Nanobody design against a glutaredoxin domain

The site on this glutaredoxin domain-containing protein posed a mixed chemical problem: its helices placed nonpolar side chains beside charged ones, while nearby loops exposed polar backbone. A binder had to cover the greasy surface while replacing the hydrogen bonds that buried polar groups would otherwise make with water.

Target sequence: MNFTVYSKDGCPYCDRIKQVLTLAKLQHVVYDLNTDFNRQEFYEEFGNGATFPQVTCNGKKLGGCTDTVHYLREHNFV

Starting nanobody: QVQLQESGGGLVQPGGSLRLSCAASGRNFSGYDWSWFRQAPGKEREFVATAMVVLDATFYADSVQGRFTVSRDNAKNTVYLQMNSLKPEDTAVYYCAIEDTSSGRDEPDYWGQGTQVTVSS

Computed backbone of the complex, before any changes:
Amino acid sequence: MNFTVYSKDGCPYCDRIKQVLTLAKLQHVVYDLNTDFNRQEFYEEFGNGATFPQVTCNGKKLGGCTDTVHYLREHNFV
Amino acid sequence: QVQLQESGGGLVQPGGSLRLSCAASGRNFSGYDWSWFRQAPGKEREFVATAMVVLDATFYADSVQGRFTVSRDNAKNTVYLQMNSLKPEDTAVYYCAIEDTSSGRDEPDYWGQGTQVTVSS
């Protein structure tokens, strides 16, 4: 299971989901806005109006922090 | 009707401590995440702390890490914020908020009325 977190600085929900994945001992990588991607690339990937964070698992889009926590609970990862 | 009521705010000297409480009524929120936000004059509202149900995890803004402690008492349907080593920059209206983890939105669903915290000599 490989999670990817698309994150930006100053984003409490981004920091929250990163910590949840770490505490749950789930493998993840973090891509940071303006280091690993820009806003245009973000909107092309996740849709105009998308917010941070965005999380994928093995390429499947899960949504933001709230959606990802819900997914983890439903599938008994937490 | 859901109501969130903060209390415990006031005037305190730098280096002092305060304990904020937020009691919820109208519904049991033991299965929900509780958060604290604050808004200083002329600034945008900012995140302070969260007490999560999942993993019993707590999370803090960098500006308060190590000084503030969030906790919850599910039997009293209440969340607390213990604020130590207070600084003038902690002056703000503090709001409690409740987040429904099944809502699909990264934002609080319920907000309190706020309580003023003033840190000044």

All structures and binding effects described here were computed, not measured. Numbering is sequential along each chain and follows no antibody scheme. A script chose the substitutions and applied each set to the working design, the best one so far. Substituted residues always belong to the binder, and their contact partners to the target.

Design 1. Leu55Thr and Thr58Ala in CDR2 came with Asp106Asn in CDR3. Leu55 had rested against target Leu23, Ala24 and Val78, Thr58 had grazed Gln19, and Asp106 had hydrogen-bonded to Cys65 and Thr66. For predicted binding, the set was highly detrimental. No reliable pose emerged, so contacts could not explain the loss.

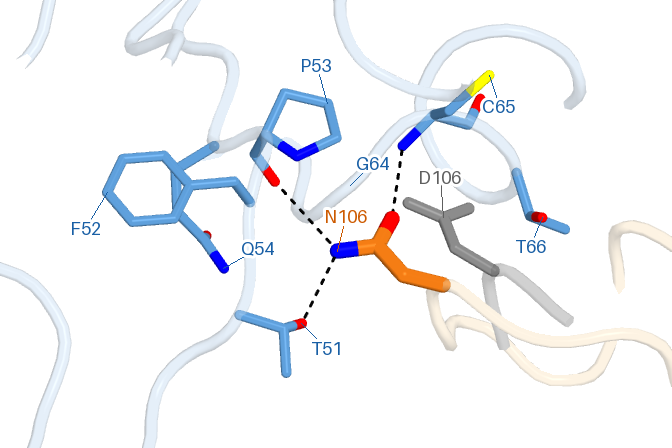
Asp106Asn, with the old side chain gray, the new one orange, and target residues including Gly64, Cys65 and Thr66 blue. In every panel, a dashed line is a polar contact in that particular model; only those that persist from model to model count as bonds in the text.

Design 2. Phe59Met, Ser102Ala and Arg105Tyr replaced a ring against target Gln19, a serine skimming Thr66 and His70, and an arginine whose backbone bonded to Thr66. Swapping them in was predicted to leave a much weaker binder. Met59 met target Asp15 and Arg16, Ala102 had no lasting contact, and Tyr105 kept the backbone bond. Binder Asp33 even gained a salt bridge to Arg16, leaving the decline unexplained.

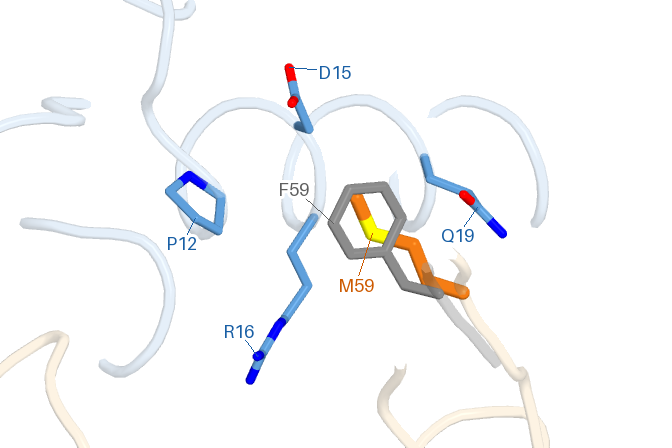
Phe59Met beside target Pro12, Asp15, Arg16 and Gln19.

Design 3. Val54Tyr and Gly104Val changed a valine lying against target Val69 and Val78 and a glycine brushing Thr66 and Asp67. This binder was modelled to engage far less tightly than the working design. Tyr54 additionally reached target Val20, Leu72, Arg73 and the Phe77 backbone, while binder Glu107 lost its backbone bond to Tyr13. Added bulk at either position may have displaced CDR3.

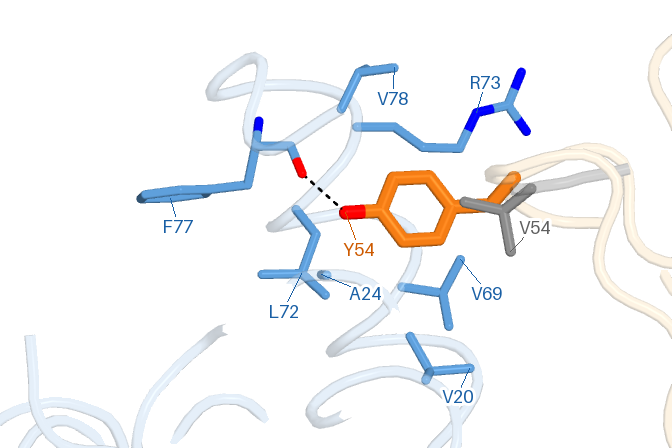
Val54Tyr among target Val20, Val69, Leu72, Arg73, Phe77 and Val78.

Design 4. Glu99Asp, Asp100Thr and Thr101Pro altered CDR3. Glu99 had hydrogen-bonded to target Tyr13 and paired with Arg16, while the other two had only light contacts, including Thr66. The computed effect on binding was positive, and this became the working design. Asp99 kept both interactions and added Thr66, and Pro101 settled against Thr66 and His70. Binder Gly31, Tyr32 and Ser102 gained contacts as Arg105 and Glu107 lost backbone bonds. A shorter acid and a stiffer loop plausibly improved the fit together.

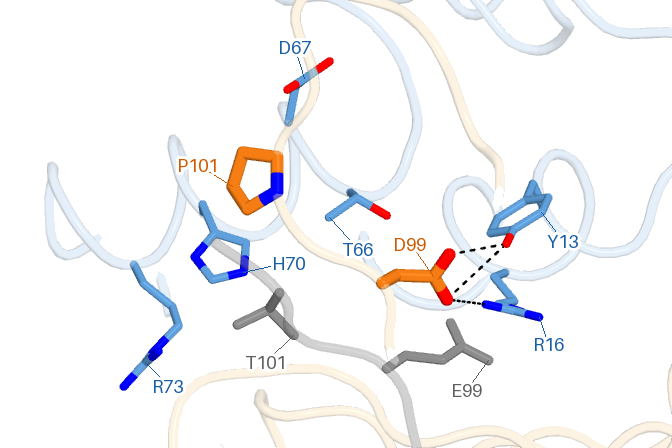
Glu99Asp and Thr101Pro with target Tyr13, Arg16, Thr66 and His70.

Design 5. Val54Leu came with Thr100Asp and Ser102Asp. Val54 had touched target Val20, Val69, Arg73 and Val78, Thr100 had grazed Thr66, and the Ser102 backbone had bonded to Asp67. For modelled binding, the combination was detrimental. Leu54 lost Val69, Asp102 lost the Asp67 bond, and binder Tyr32 left His70. Leucine's shape may have fitted less well, or target Asp67 may have repelled the new acids.

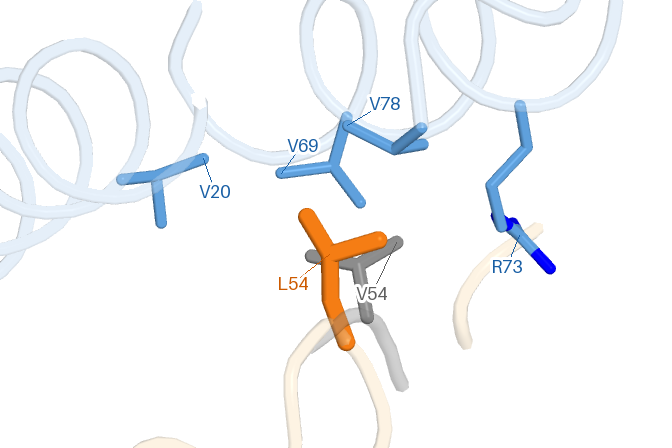
Val54Leu with target Val20, Val69, Arg73 and Val78.

Design 6. Asp99Glu and Asp106Glu lengthened two acids, one bonded to target Tyr13 and Arg16, the other to Cys65 and Thr66, while Pro108His changed a residue skimming Tyr13. The swaps were expected to leave a far weaker binder, and its placement was uncertain. Since Glu99 had been accommodated in the starting design, the extra reach at 106 or the lost proline seemed likelier causes.

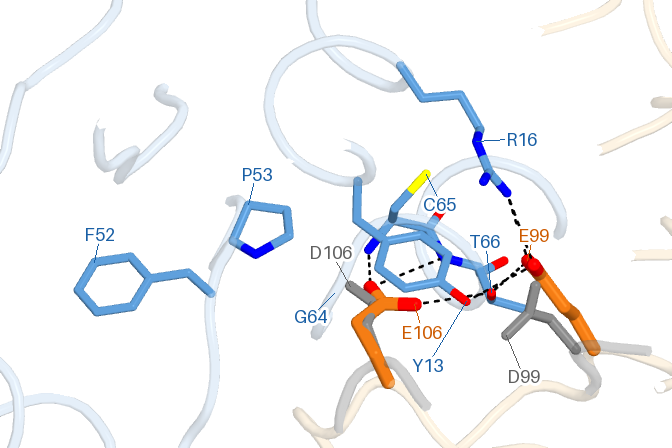
Asp106Glu and Asp99Glu with target Tyr13, Arg16, Cys65 and Thr66.

Design 7. Leu55Met, Phe59Gly and Asp106Phe were combined. Leu55 had contacted target Leu23, Ala24 and Val78, Phe59 had covered Asp15, Arg16 and Gln19, and Asp106 had bonded to Cys65 and Thr66. The variant was predicted to engage much less tightly than the working design, and had no dependable pose. Phenylalanine could not replace aspartate's hydrogen bonds, and glycine left no side chain at 59; either might have mattered.

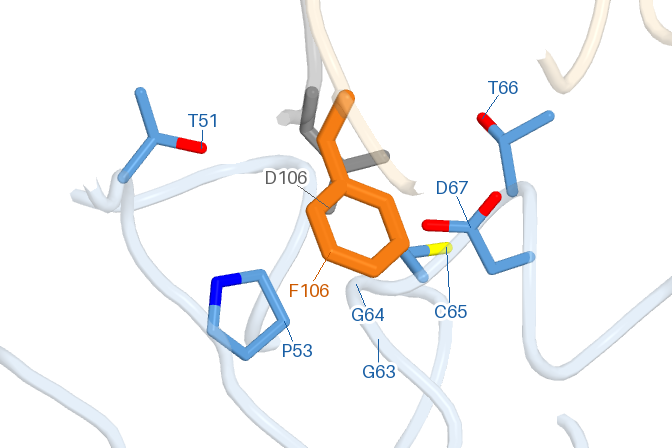
Asp106Phe overlaid on the earlier design's pose, near target Gly64, Cys65 and Thr66.

Design 8. Tyr32Ser, Leu55Val and Pro101Ala shortened three side chains. Tyr32 had leaned on target His70, Leu55 on Leu23, Ala24 and Val78, and Pro101 on Thr66 and His70. The predicted effect on binding was strongly negative. Ser32 lost steady contact, Val55 met Val20 and Val78, and Ala101 kept only His70. CDR3 backbone bonds to target Gln54 and Asp67 also disappeared, suggesting a loosened loop.

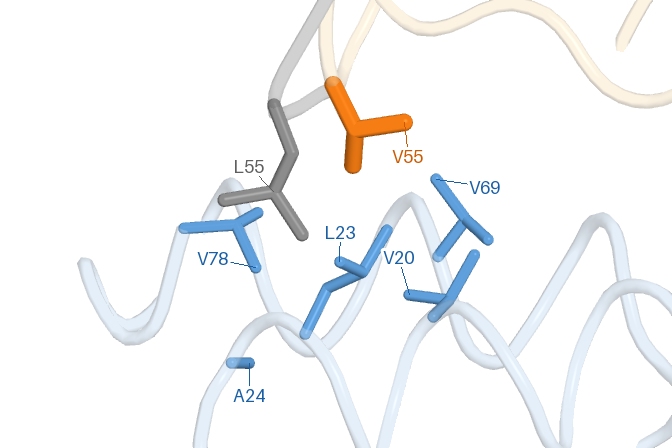
Leu55Val with target Val20, Leu23, Ala24 and Val78.

Design 9. Val54Ile, Ala57Ser and Phe59Gln all lay in CDR2. Val54 had sat among target Val20, Val69, Arg73 and Val78, Ala57 had brushed Leu23, and Phe59 had covered Asp15, Arg16 and Gln19. For computed binding, the set was beneficial, and it was carried forward. Ile54 kept valine's partners, Ser57 lightly met Gln19 and Leu23, and Gln59 hydrogen-bonded to Arg16 and the Pro12 backbone, although binder Leu55 lost Ala24 and Val78. An amide probably suited this polar patch better than a ring, but its contribution was not isolated.

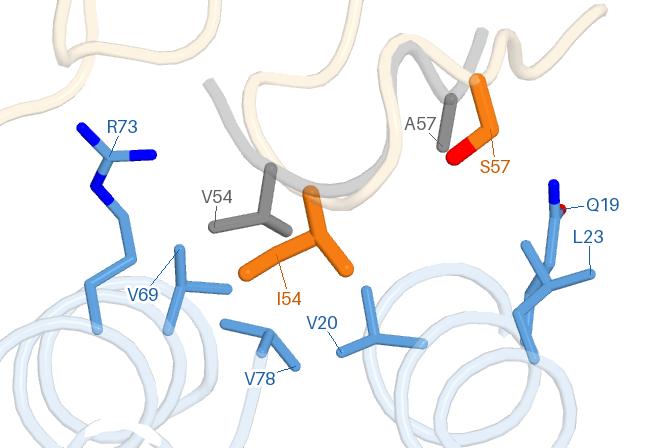
Val54Ile and Ala57Ser with target Gln19, Val20, Leu23, Val69 and Val78.

Design 10. Arg105Leu and Asp106Asn removed adjacent charges. Arg105 had bonded to the target Gly49 backbone, and Asp106 to Thr51, Cys65 and Thr66. Swapping them in left a predicted binder of about equal strength, and the working design stayed. Leu105 made only glancing contacts, while Asn106 lost Thr66 but bonded to Thr51 and the backbones of Phe52, Pro53 and Cys65. This rearranged network may have compensated, though the same substitution had accompanied a large loss in design 1.

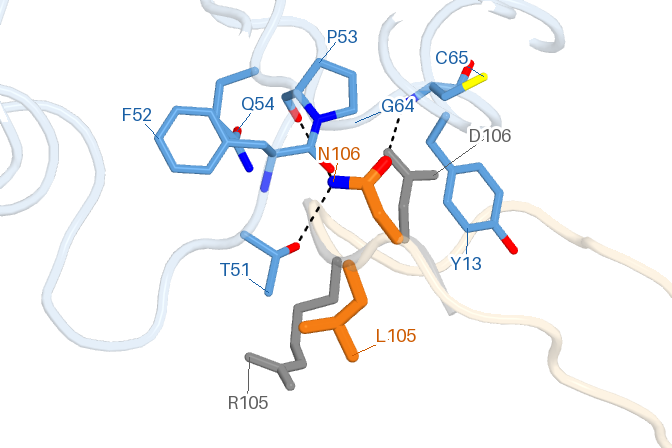
Asp106Asn and Arg105Leu with target Thr51, Phe52, Pro53 and Cys65.

Design 11. Thr58Leu, Gly104Arg and Asp106Tyr came together. The Thr58 backbone had bonded to target Gln19, the Gly104 backbone to Gln54 and Asp67, and Asp106 to Thr51, Cys65 and Thr66. This binder was modelled to engage far less tightly than the working design. Leu58 kept its bond and Arg104 formed a salt bridge with Asp67, but Tyr106 merely lay against Tyr13 and Thr51. The lost CDR3 hydrogen bonds probably outweighed the new ion pair.

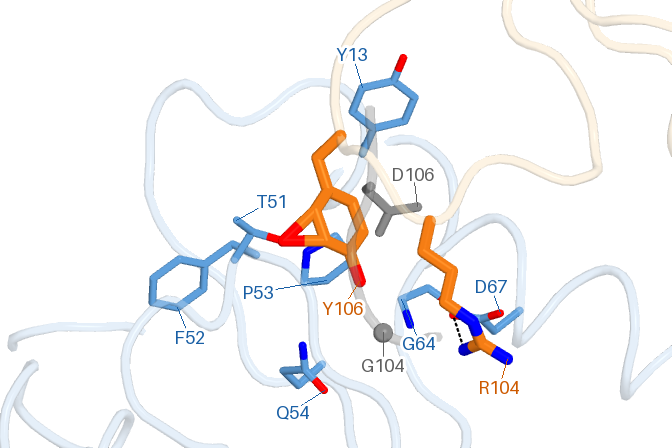
Asp106Tyr and Gly104Arg with target Tyr13, Thr51, Gln54 and Asp67.

Design 12. Gly31Arg, Gly104Leu and Asp106Val replaced a glycine grazing target His70 and Arg73, another bonded to Gln54 and Asp67, and the acid holding Cys65 and Thr66. The computed effect on binding was sharply negative. Arg31 found no stable partner, Leu104 lost the backbone bonds, and Val106 contacted only Tyr13 and Thr51. Binder Asp33 also lost its salt bridge to Arg16. Nonpolar side chains seemed unable to sustain the polar network around CDR3.

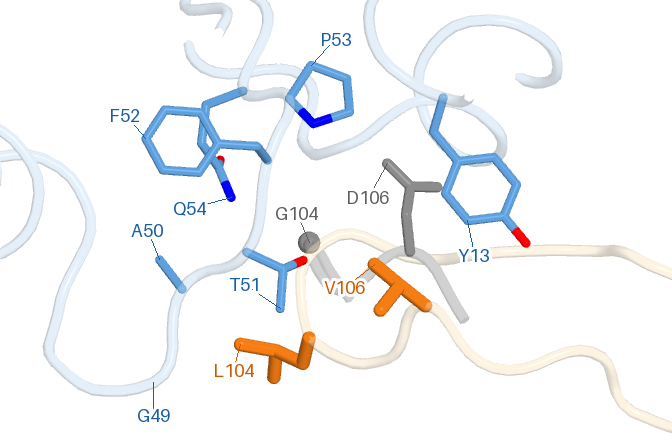
Asp106Val and Gly104Leu with target Tyr13, Gly49, Ala50 and Thr51.

Design 13. Trp34Met changed a CDR1 residue with no persistent target contact, and Val53Ile a CDR2 residue resting on target Arg73. For predicted binding, the pair was beneficial, and both entered the working design. Ile53 reached Val69 as well as Arg73, while Met34 stayed out of contact. The extra carbon probably extended the nonpolar interface, though an indirect effect of Met34 remained possible.

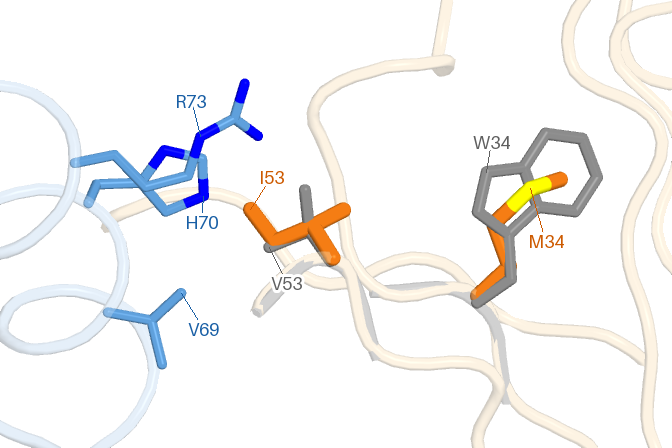
Val53Ile and Trp34Met with target Val69, His70 and Arg73.

Design 14. Tyr32Met, Ile54Asp and Leu55His were combined. Tyr32 had touched target His70, Ile54 had nestled among Val20, Val69, Arg73 and Val78, and Leu55 had met Leu23. The swaps were expected to leave a much weaker binder. No trustworthy pose resulted, but the cost of burying an acid among valines offered a plausible reason.

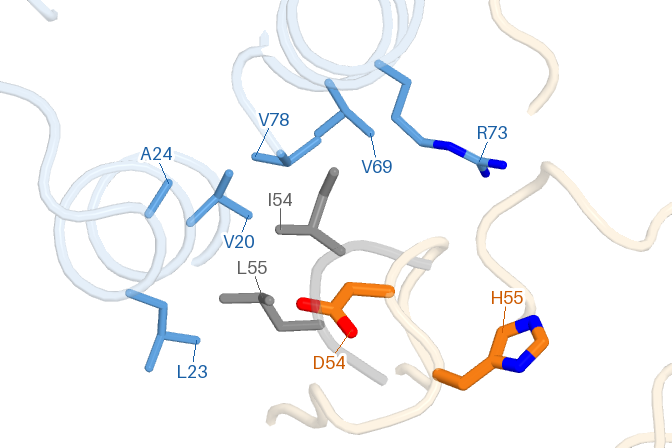
Ile54Asp and Leu55His overlaid on the earlier design's pose, near target Val20, Leu23, Val69 and Val78.

Design 15. Leu55Asp and Glu107Phe replaced a leucine against target Leu23 and a glutamate skimming Tyr13. The variant was predicted to engage about as tightly as the working design, which was retained. Asp55 only brushed Leu23, Phe107 remained marginal at Tyr13, and binder Met52 gained contact with Gln19. Both substituted positions appeared peripheral by this stage.

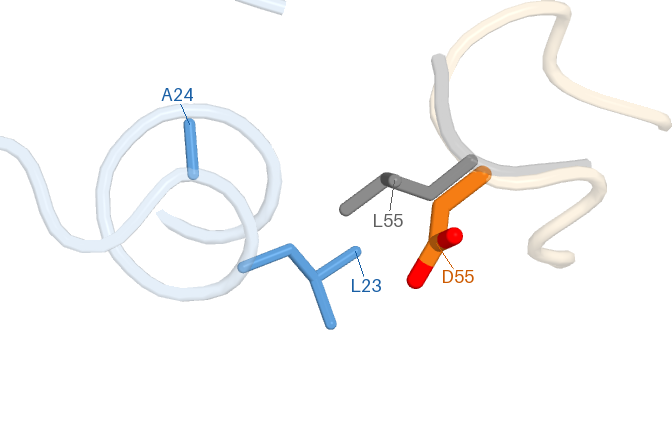
Leu55Asp beside target Leu23 and Ala24.

Design 16. Gly31Leu and Ser103Asp changed a glycine grazing target His70 and Arg73 and a serine whose backbone bonded to Asp67. The modelled effect on binding was negative. The contacts were unchanged and did not explain this, although repulsion between binder Asp103 and target Asp67 was conceivable.

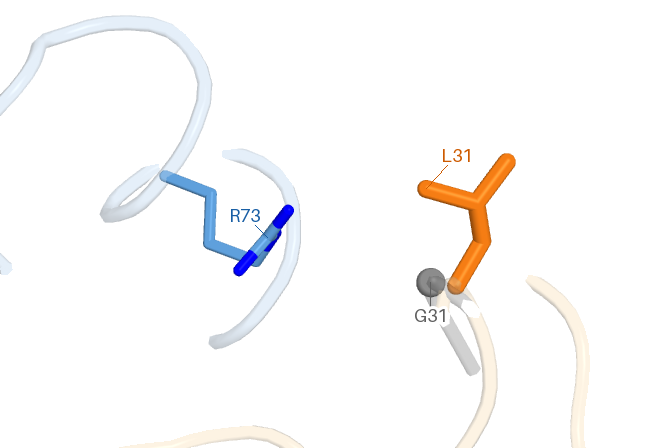
Gly31Leu near target Arg73.

Design 13 was the best overall, with a confidently modelled interface and far better predicted binding than the start. It carried Trp34Met, Val53Ile, Val54Ile, Ala57Ser, Phe59Gln, Glu99Asp, Asp100Thr and Thr101Pro.

Final nanobody: QVQLQESGGGLVQPGGSLRLSCAASGRNFSGYDMSWFRQAPGKEREFVATAMIILDSTQYADSVQGRFTVSRDNAKNTVYLQMNSLKPEDTAVYYCAIDTPSSGRDEPDYWGQGTQVTVSS

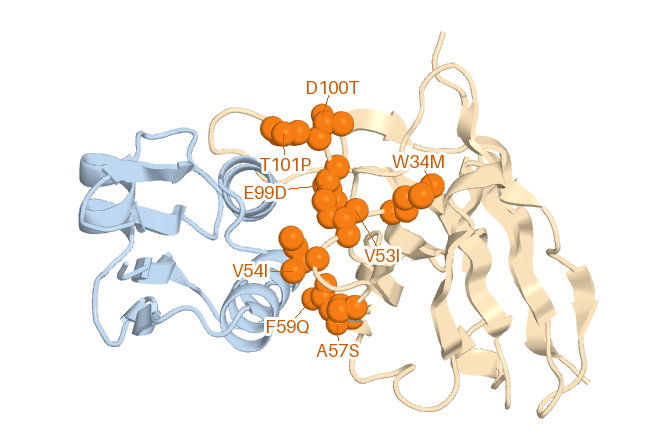
The final complex, with the target pale blue, the binder pale orange, and side chains that differ from the start as orange spheres.

Because substitutions always came in groups, the preferences at single positions remained inferences. Against target Val20, Val69, Arg73 and Val78, the predictions favored beta-branched nonpolar side chains, with isoleucine at binder positions 53 and 54. Around target Arg16 they favored acids and hydrogen-bonding groups, supplied by binder Asp33, Thr50, Gln59 and Asp99, with Met52 lying alongside. Target His70 was best covered by binder Tyr32 and Pro101.

At the helix beginning with target Cys65 and Thr66, the predictions favored a short polar residue at binder position 106: aspartate, or asparagine in one setting. They also favored keeping binder Gly104 and the serines at 102 and 103, whose backbones bonded to target Asp67, while positions 55 and 107 tolerated change in the final interface. The choices to avoid, on these predictions, were tyrosine, leucine or aspartate at binder position 54, acids at 102 and 103, bulk at 104, and longer or nonpolar side chains at 106.